Client: A loop tyrosine on my target, a VRR-NUC domain-containing protein from Bacteroidota, meets both chains of my antibody Fv.

The target: MKSLEGKLQTECFKWFRYAYPKYKKLFYAIPNGGSRNKIEAKNLKLQGVVPGVSDTCLAVPRNGYHGLYIEFKYGKNDLSDDQEEFLDEVKKQGYATAVVWTFDEFEKVITEYLK

The starting Fv: VH: QVQLTESGPGLVAPSQSLSITCTVSGFSLIENMVHWVRQPPGKGLEWLVVIFVGGNALYNSALKSRLSISKDNSKSQVFLKMNSLQTDDTAMYYCARETELLYWGQGTTLTVSS VL: DIELTQSPATLSVTPGDSVSLSCRASQSVLRQLHWYQQKSHESPRLLIKYVTHSLSGIPSRFSGSGSGTDFTLSINSVETEDFGMYFCQQALFTSFTFGGGTKLEIK

This is the structural model for those sequences.
Amino acid sequence: MKSLEGKLQTECFKWFRYAYPKYKKLFYAIPNGGSRNKIEAKNLKLQGVVPGVSDTCLAVPRNGYHGLYIEFKYGKNDLSDDQEEFLDEVKKQGYATAVVWTFDEFEKVITEYLK
Amino acid sequence: QVQLTESGPGLVAPSQSLSITCTVSGFSLIENMVHWVRQPPGKGLEWLVVIFVGGNALYNSALKSRLSISKDNSKSQVFLKMNSLQTDDTAMYYCARETELLYWGQGTTLTVSS
Amino acid sequence: DIELTQSPATLSVTPGDSVSLSCRASQSVLRQLHWYQQKSHESPRLLIKYVTHSLSGIPSRFSGSGSGTDFTLSINSVETEDFGMYFCQQALFTSFTFGGGTKLEIK
Repeated sequence: MKSLEGKLQTECFKWFRYAYPKYKKLFYAIPNGGSRNKIEAKNLKLQGVVPGVSDTCLAVPRNGYHGLYIEFKYGKNDLSDDQEEFLDEVKKQGYATAVVWTFDEFEKVITEYLK
Repeated sequence: QVQLTESGPGLVAPSQSLSITCTVSGFSLIENMVHWVRQPPGKGLEWLVVIFVGGNALYNSALKSRLSISKDNSKSQVFLKMNSLQTDDTAMYYCARETELLYWGQGTTLTVSS
Repeated sequence: DIELTQSPATLSVTPGDSVSLSCRASQSVLRQLHWYQQKSHESPRLLIKYVTHSLSGIPSRFSGSGSGTDFTLSINSVETEDFGMYFCQQALFTSFTFGGGTKLEIK
């Protein structure tokens, strides 16, 4: 069963690939979530998975930013402490960041960033 | 503790250039970004510029042609330069730290007057 | 360019009153909106980030709400130390615009 966040993210990627086909390979998911057994979770951590890393990255520089990280949320869900810490750290490095709860917010974020 | 301290010339004639310094302690400029914000007497706050840890900057578009920012990480100093000063550049100038401006300096007053 | 309009410009109240301060953006700033307090002769102080997140040490009588273009800072039961200026700030990517401020003063 897909989460509501996962459905939102799927619809946003469909729109992005249609609207910005030249950036298709530069907007990608960072799969951090999902249920996993303890052995699989340990292996991913040893392989460099970091708690709180945002759901997606746009690897296109704009307006002095090195790129854009986007976290997807749904309903009343909000940032975890790990997610907030990650976003603060990449902002210091010169990345733009956004948190979106809806498709309209995602579309606004992308169109403003890519201006 | 975290401290930011602004220092500048105080009084400058019109058409001259401003150079002000933010000296920081209790944190490192290789790990933290710094903003400049000004406040004319009796008025609100105007954001000027941010310098990121890597040294790139984002400027207020209305002032971009007159502003430049730089830093010296080893001296813990951030430098703001503004050219072609006019009397309406008279303000308190603050430096502030964080992605949301959590830590502020005390400010330094600039008066632009004949 | 995104403009922030704060209203009212001045709000005169008696300690113990509850108040709401308005901030309106000329276009959506999503949730990229922060609130600052500035007391007389002091530097600004961040109260609330991202519309609703209160900083550590901020009294619980301060709260924020809104989204998109319309935002509110609420102060339940104003205390004497709360008088001063209040600014909203948007931080949508290419600019970090402040509103004009609301002065909260004793009646």

Consultant: That is target Y65, numbering sequentially along each chain rather than by an antibody scheme. Every structure and binding outcome here is computed, not measured. Your starting Fv is the current lead.

Client: The first round makes heavy-chain N32→D and N56→A with light-chain T94→D. Which binds more strongly, variant or current lead?

Consultant: The current lead, by a wide predicted margin. Heavy-chain N32 grazes target K92, N56 hydrogen-bonds to target G64's backbone, and light-chain T94 rests against target N63. The variant has no reliable placement, so no single edit can be blamed.

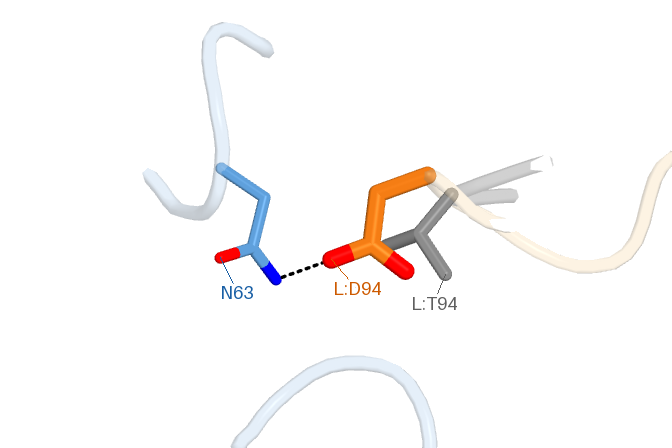
Light-chain T94→D beside target N63, with the old side chain gray, the new orange and target residues blue. In every panel, a dashed line is a polar contact in that particular model; the description keeps to bonds found in a majority of the models.

Client: Would light-chain F93→N leave binding any different?

Consultant: Yes, far weaker in prediction. The ring nestles among target L68, A96, V109, E112 and Y113, while its backbone hydrogen-bonds to Y65. With asparagine, no convincing complex emerges. A small polar side chain probably suits this largely hydrophobic patch poorly.

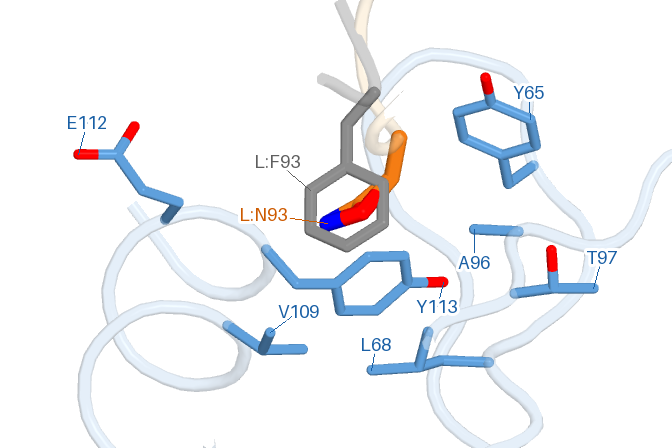
Light-chain F93→N among target Y65, L68, A96, V109 and Y113.

Client: Do heavy-chain N56→I and light-chain S28→G and F96→E tighten the hold?

Consultant: Seemingly not; the predicted grip loosens. Isoleucine cannot make asparagine's hydrogen bond to target G64, glycine still skims target K108, and glutamate loses a faint contact with target Y65. Heavy-chain T99's bond to target D88 also goes. Their effects cannot be separated.

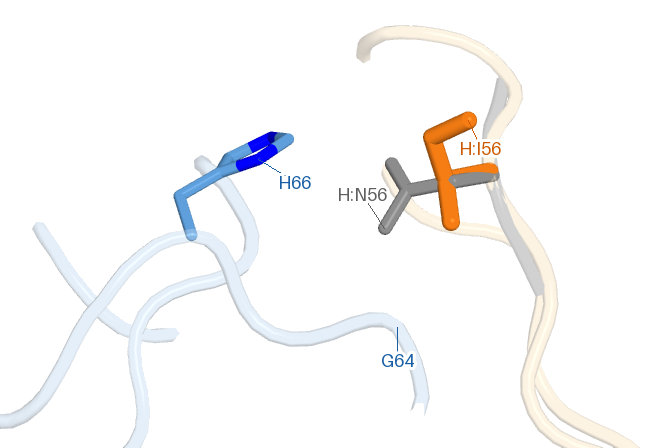
Heavy-chain N56→I near target G64 and H66.

Client: Is it a worse binder after heavy-chain T99→E?

Consultant: Yes, it is predicted to bind worse. The edit trades a hydrogen bond to target D88 for a salt bridge with K91, and heavy-chain M33 leaves target K92. Another acid may be unwelcome where heavy-chain E100 already sits near target D88.

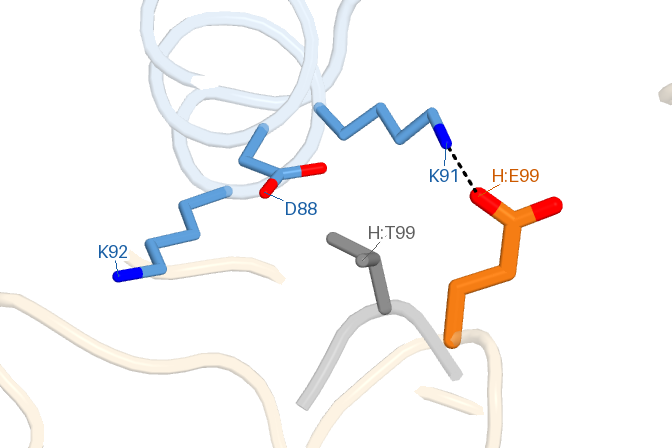
Heavy-chain T99→E with target D88, K91 and K92.

Client: Up, down or flat after heavy-chain F52→I and T99→A with light-chain R31→K?

Consultant: Predicted binding is sharply down. Isoleucine keeps target Y65 but loses G94, alanine gives up target D88 and K91, and lysine still lies against target W101. Heavy-chain M33 and V53 also lose target K92, including a backbone hydrogen bond, suggesting wider disruption.

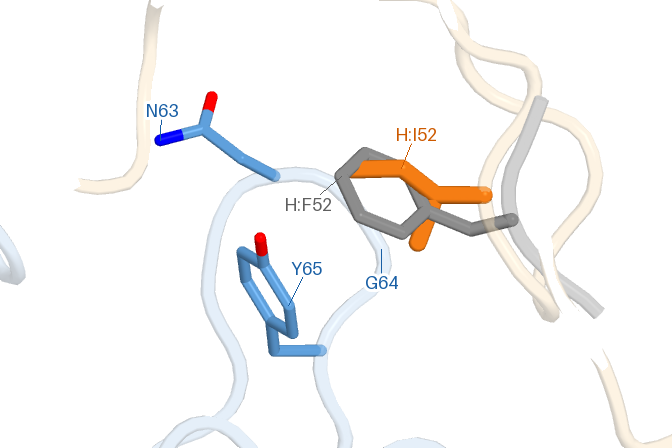
Heavy-chain F52→I near target N63, G64 and Y65, with the old binder laid onto the new pose.

Client: Does it bind more tightly with heavy-chain N56→L and light-chain S28→E and F93→V?

Consultant: No, much less tightly, the prediction says, and its placement is uncertain. Leucine cannot reproduce the bond to target G64, glutamate replaces a serine grazing target K108, and valine may underfill the hydrophobic patch.

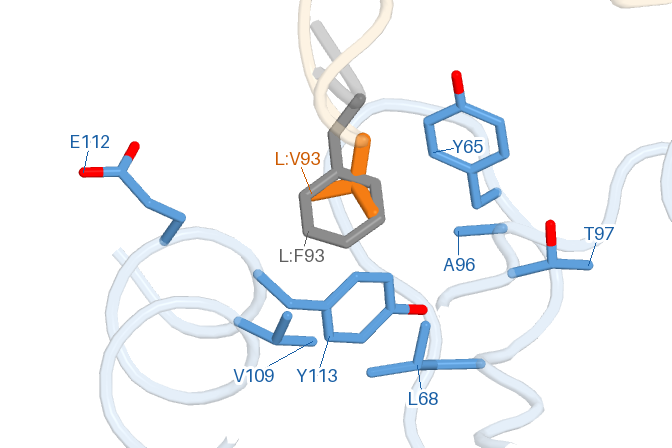
Light-chain F93→V among target Y65, L68, A96, V109 and Y113.

Client: How does light-chain R31→M compare with the current lead?

Consultant: The current lead is predicted to bind more strongly. Arginine lies against target W101, whereas methionine finds no lasting contact. A positive charge may suit that aromatic ring, since lysine also keeps the contact.

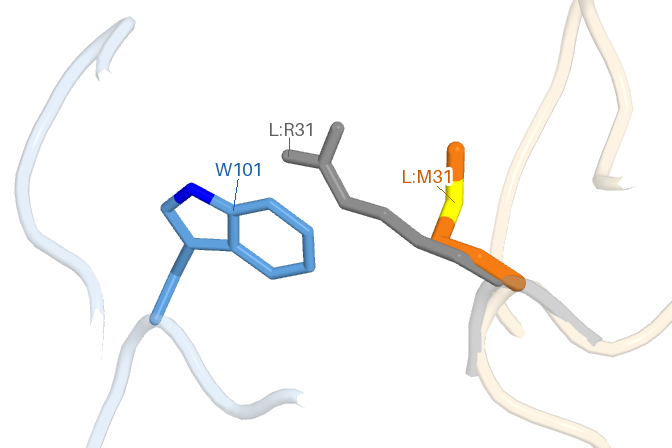
Light-chain R31→M beside target W101.

Client: Would heavy-chain V53→D with light-chain S28→E and L30→D change binding?

Consultant: Yes, it is expected to weaken greatly. Heavy-chain V53 contacts target K92 and Q93, light-chain L30 leans on target E105 and K108, and S28 brushes that same K108. The variant has no dependable pose. Burying acids in place of hydrophobic side chains may be costly, even near lysines.

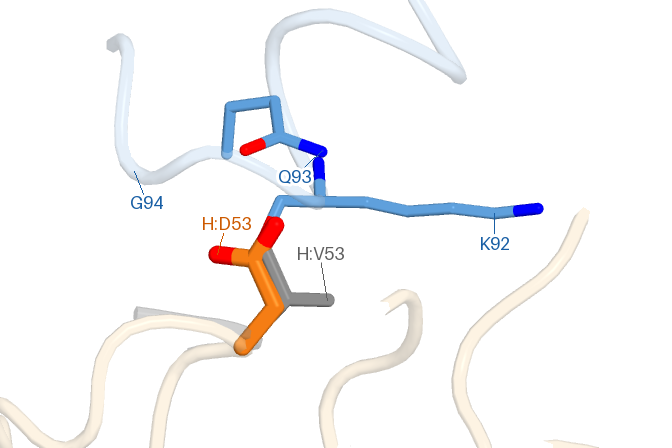
Heavy-chain V53→D near target K92, Q93 and G94, with the variant laid onto the earlier pose.

Client: Does the light-chain F93→L variant hold on more tightly?

Consultant: Seemingly not; its modelled grip stays similar. Leucine keeps the backbone bond to target Y65 and packing against V109. The ring's other contacts go, as does heavy-chain T99's bond to target D88, so leucine's hydrophobic bulk may suffice. The current lead keeps phenylalanine.

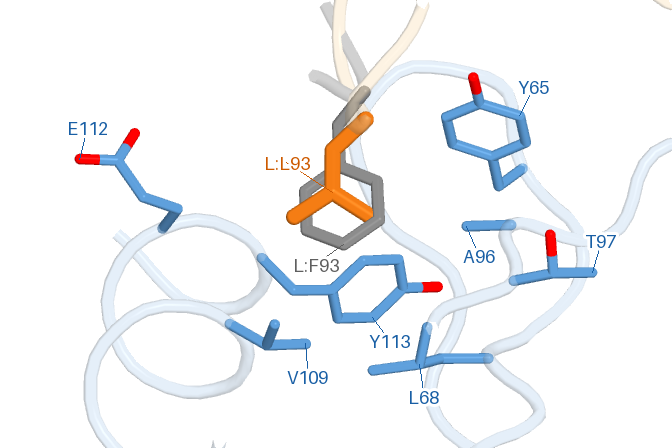
Light-chain F93→L among target Y65, L68, A96, V109 and Y113.

Client: Is binding worse after heavy-chain V53→Q and N56→A with light-chain F93→Y?

Consultant: Yes, far worse as computed, with no trustworthy complex. Glutamine replaces the valine against target K92 and Q93, alanine cannot bond to G64 as asparagine does, and tyrosine adds a hydroxyl to the ring serving the hydrophobic patch. Any could contribute.

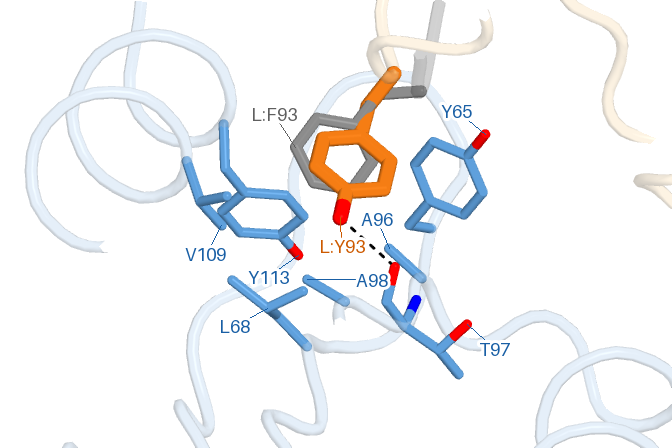
Light-chain F93→Y among target Y65, L68, A96, V109 and Y113.

Client: Heavy-chain E31→Q: up, down or flat?

Consultant: Flat, by prediction. Both residues only skim target K92, so the charge seems to matter little. The edit is not kept.

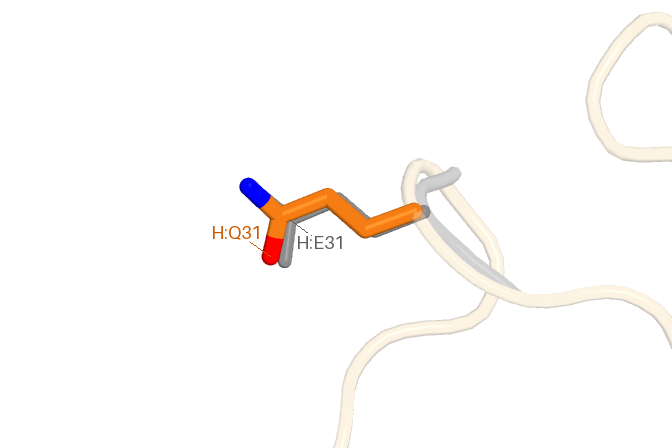
Heavy-chain E31→Q, with no target residue close enough to draw.

Client: Do heavy-chain E100→D and light-chain R31→A and K49→I give tighter binding?

Consultant: No, modelled binding is far looser, with no settled placement. Heavy-chain E100 and light-chain K49 form salt bridges with target K91 and E84, respectively. Aspartate may fall short, isoleucine has no charge, and alanine lacks arginine's reach toward target W101.

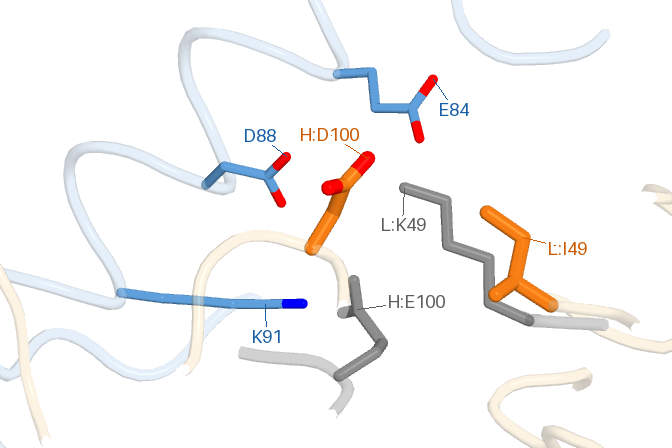
Heavy-chain E100→D and light-chain K49→I near target E84, D88 and K91, with the variant laid onto the earlier pose.

Client: Which is stronger, light-chain Q32→R or the current lead?

Consultant: The variant appears stronger in prediction and becomes the current lead. Glutamine merely brushes target T97 and A98, while the longer arginine hydrogen-bonds to T97's backbone. Light-chain L92 also gains target E112. These gains apparently outweigh the contacts that heavy-chain M33, V53 and T99 lose with target K92, Q93 and D88, respectively.

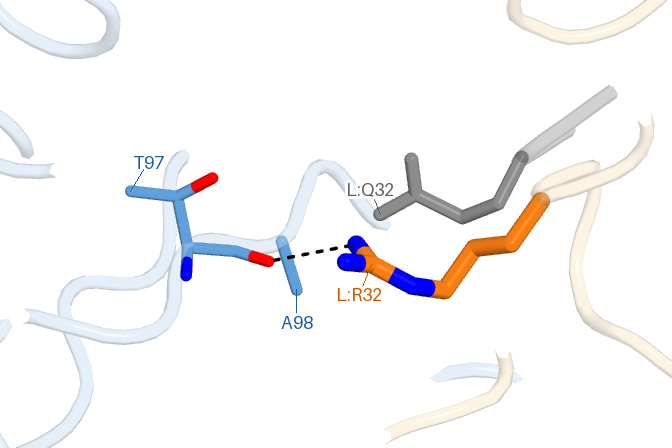
Light-chain Q32→R beside target T97 and A98.

Client: Would heavy-chain N56→S and E98→D with light-chain H53→K make a difference?

Consultant: No, essentially none is predicted, so none is kept. In this lead, heavy-chain N56 only grazes target G64, as does serine, and neither acid at 98 engages the target steadily. The light-chain edit swaps a faint contact with target D78 for one with E84.

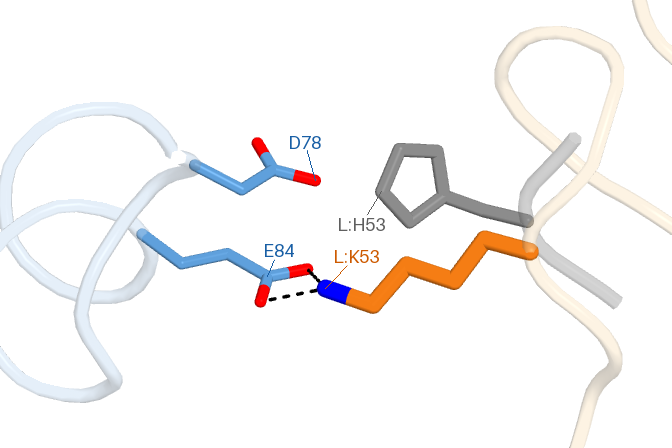
Light-chain H53→K near target D78 and E84.

Client: Does light-chain F93→W hold the target more firmly?

Consultant: Seemingly not; its predicted grip loosens greatly. Tryptophan keeps the backbone bond to target Y65 but loses L68 and E112, and light-chain L92 also slips off E112. The larger ring probably fits the patch poorly.

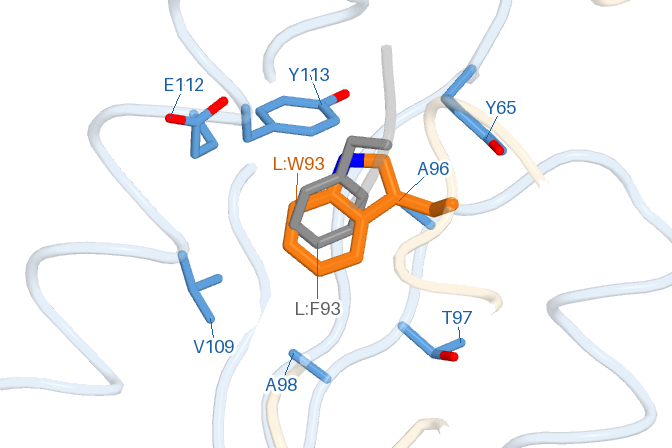
Light-chain F93→W among target Y65, A96, V109, E112 and Y113.

Client: Is it a worse binder after light-chain S28→R, H53→K and F96→M?

Consultant: No, it is predicted to bind better, and all three edits carry forward. Arginine hydrogen-bonds to target D104's backbone where serine only grazes K108, lysine turns a faint contact with target D78 into a salt bridge, and methionine loses a marginal touch on target Y65.

Heavy-chain packing grows along target K91 to Q93, though heavy-chain F52 leaves target Y65, and light-chain Y50 and F93 lose hydrogen bonds. H53→K also appears in a neutral round, so it cannot take the credit alone.

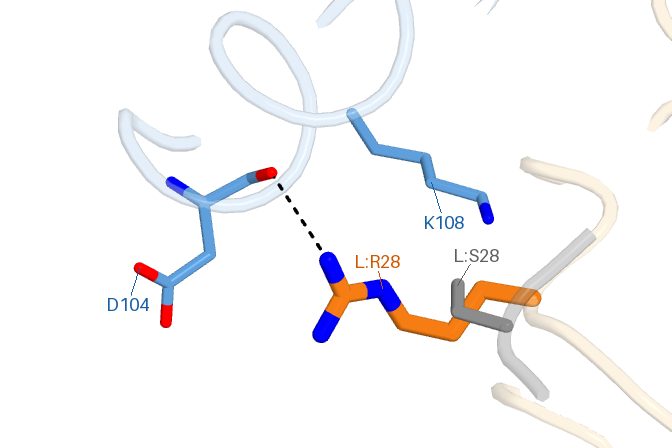
Light-chain S28→R near target D104 and K108.

Client: Up, down or flat after heavy-chain E31→S, E98→F and T99→P?

Consultant: Predicted binding is up, and all three are kept. Heavy-chain E98 by now forms a salt bridge with target K92; phenylalanine instead lies across D88, K91 and K92, plausibly against the lysines' hydrocarbon stems. Serine retains a backbone bond to K92, which heavy-chain N32 now contacts too. Proline, like threonine in the preceding lead, has no stable contact. No edit's share is isolated.

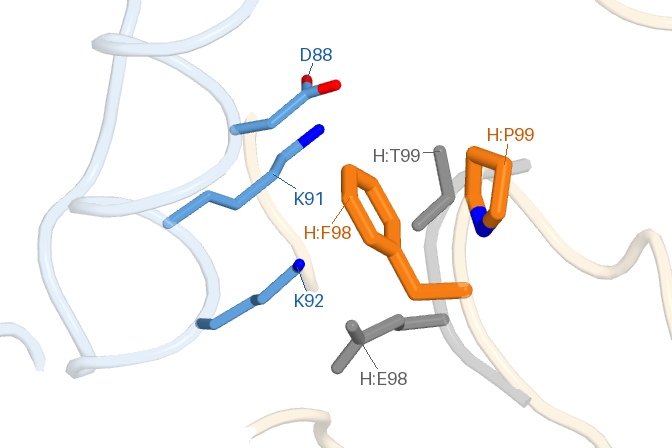
Heavy-chain E98→F and T99→P with target D88, K91 and K92.

Client: Which design is best overall?

Consultant: This one, with a confidently modelled interface and far better predicted binding than the start. It carries heavy-chain E31→S, E98→F and T99→P, and light-chain S28→R, Q32→R, H53→K and F96→M.

Its sequence: VH: QVQLTESGPGLVAPSQSLSITCTVSGFSLISNMVHWVRQPPGKGLEWLVVIFVGGNALYNSALKSRLSISKDNSKSQVFLKMNSLQTDDTAMYYCARFPELLYWGQGTTLTVSS VL: DIELTQSPATLSVTPGDSVSLSCRASQRVLRRLHWYQQKSHESPRLLIKYVTKSLSGIPSRFSGSGSGTDFTLSINSVETEDFGMYFCQQALFTSMTFGGGTKLEIK

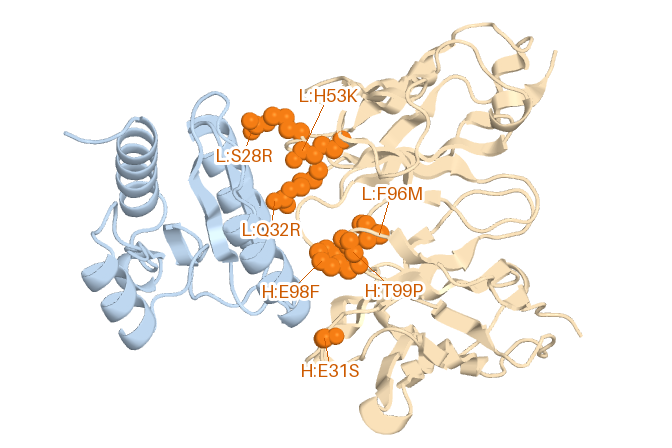
The final complex, target pale blue and binder pale orange, with side chains that differ from the start as orange spheres.

Client: What does this target want from a binder?

Consultant: The clearest predictions favor phenylalanine or leucine at light-chain 93 against target V109, and arginines at light-chain 31 and 32, for target W101 and T97's backbone.

Less certainly, because the edits come grouped, they favor light-chain R28 and K53 toward target D104 and D78, light-chain L30 against target E105 and K108, and hydrophobic heavy-chain F52, V53 and F98 around the helix bearing target K92.

They disfavor asparagine or tryptophan at light-chain 93, methionine at light-chain 31, glutamate at heavy-chain 99 and, tentatively, acids replacing heavy-chain V53 and light-chain L30.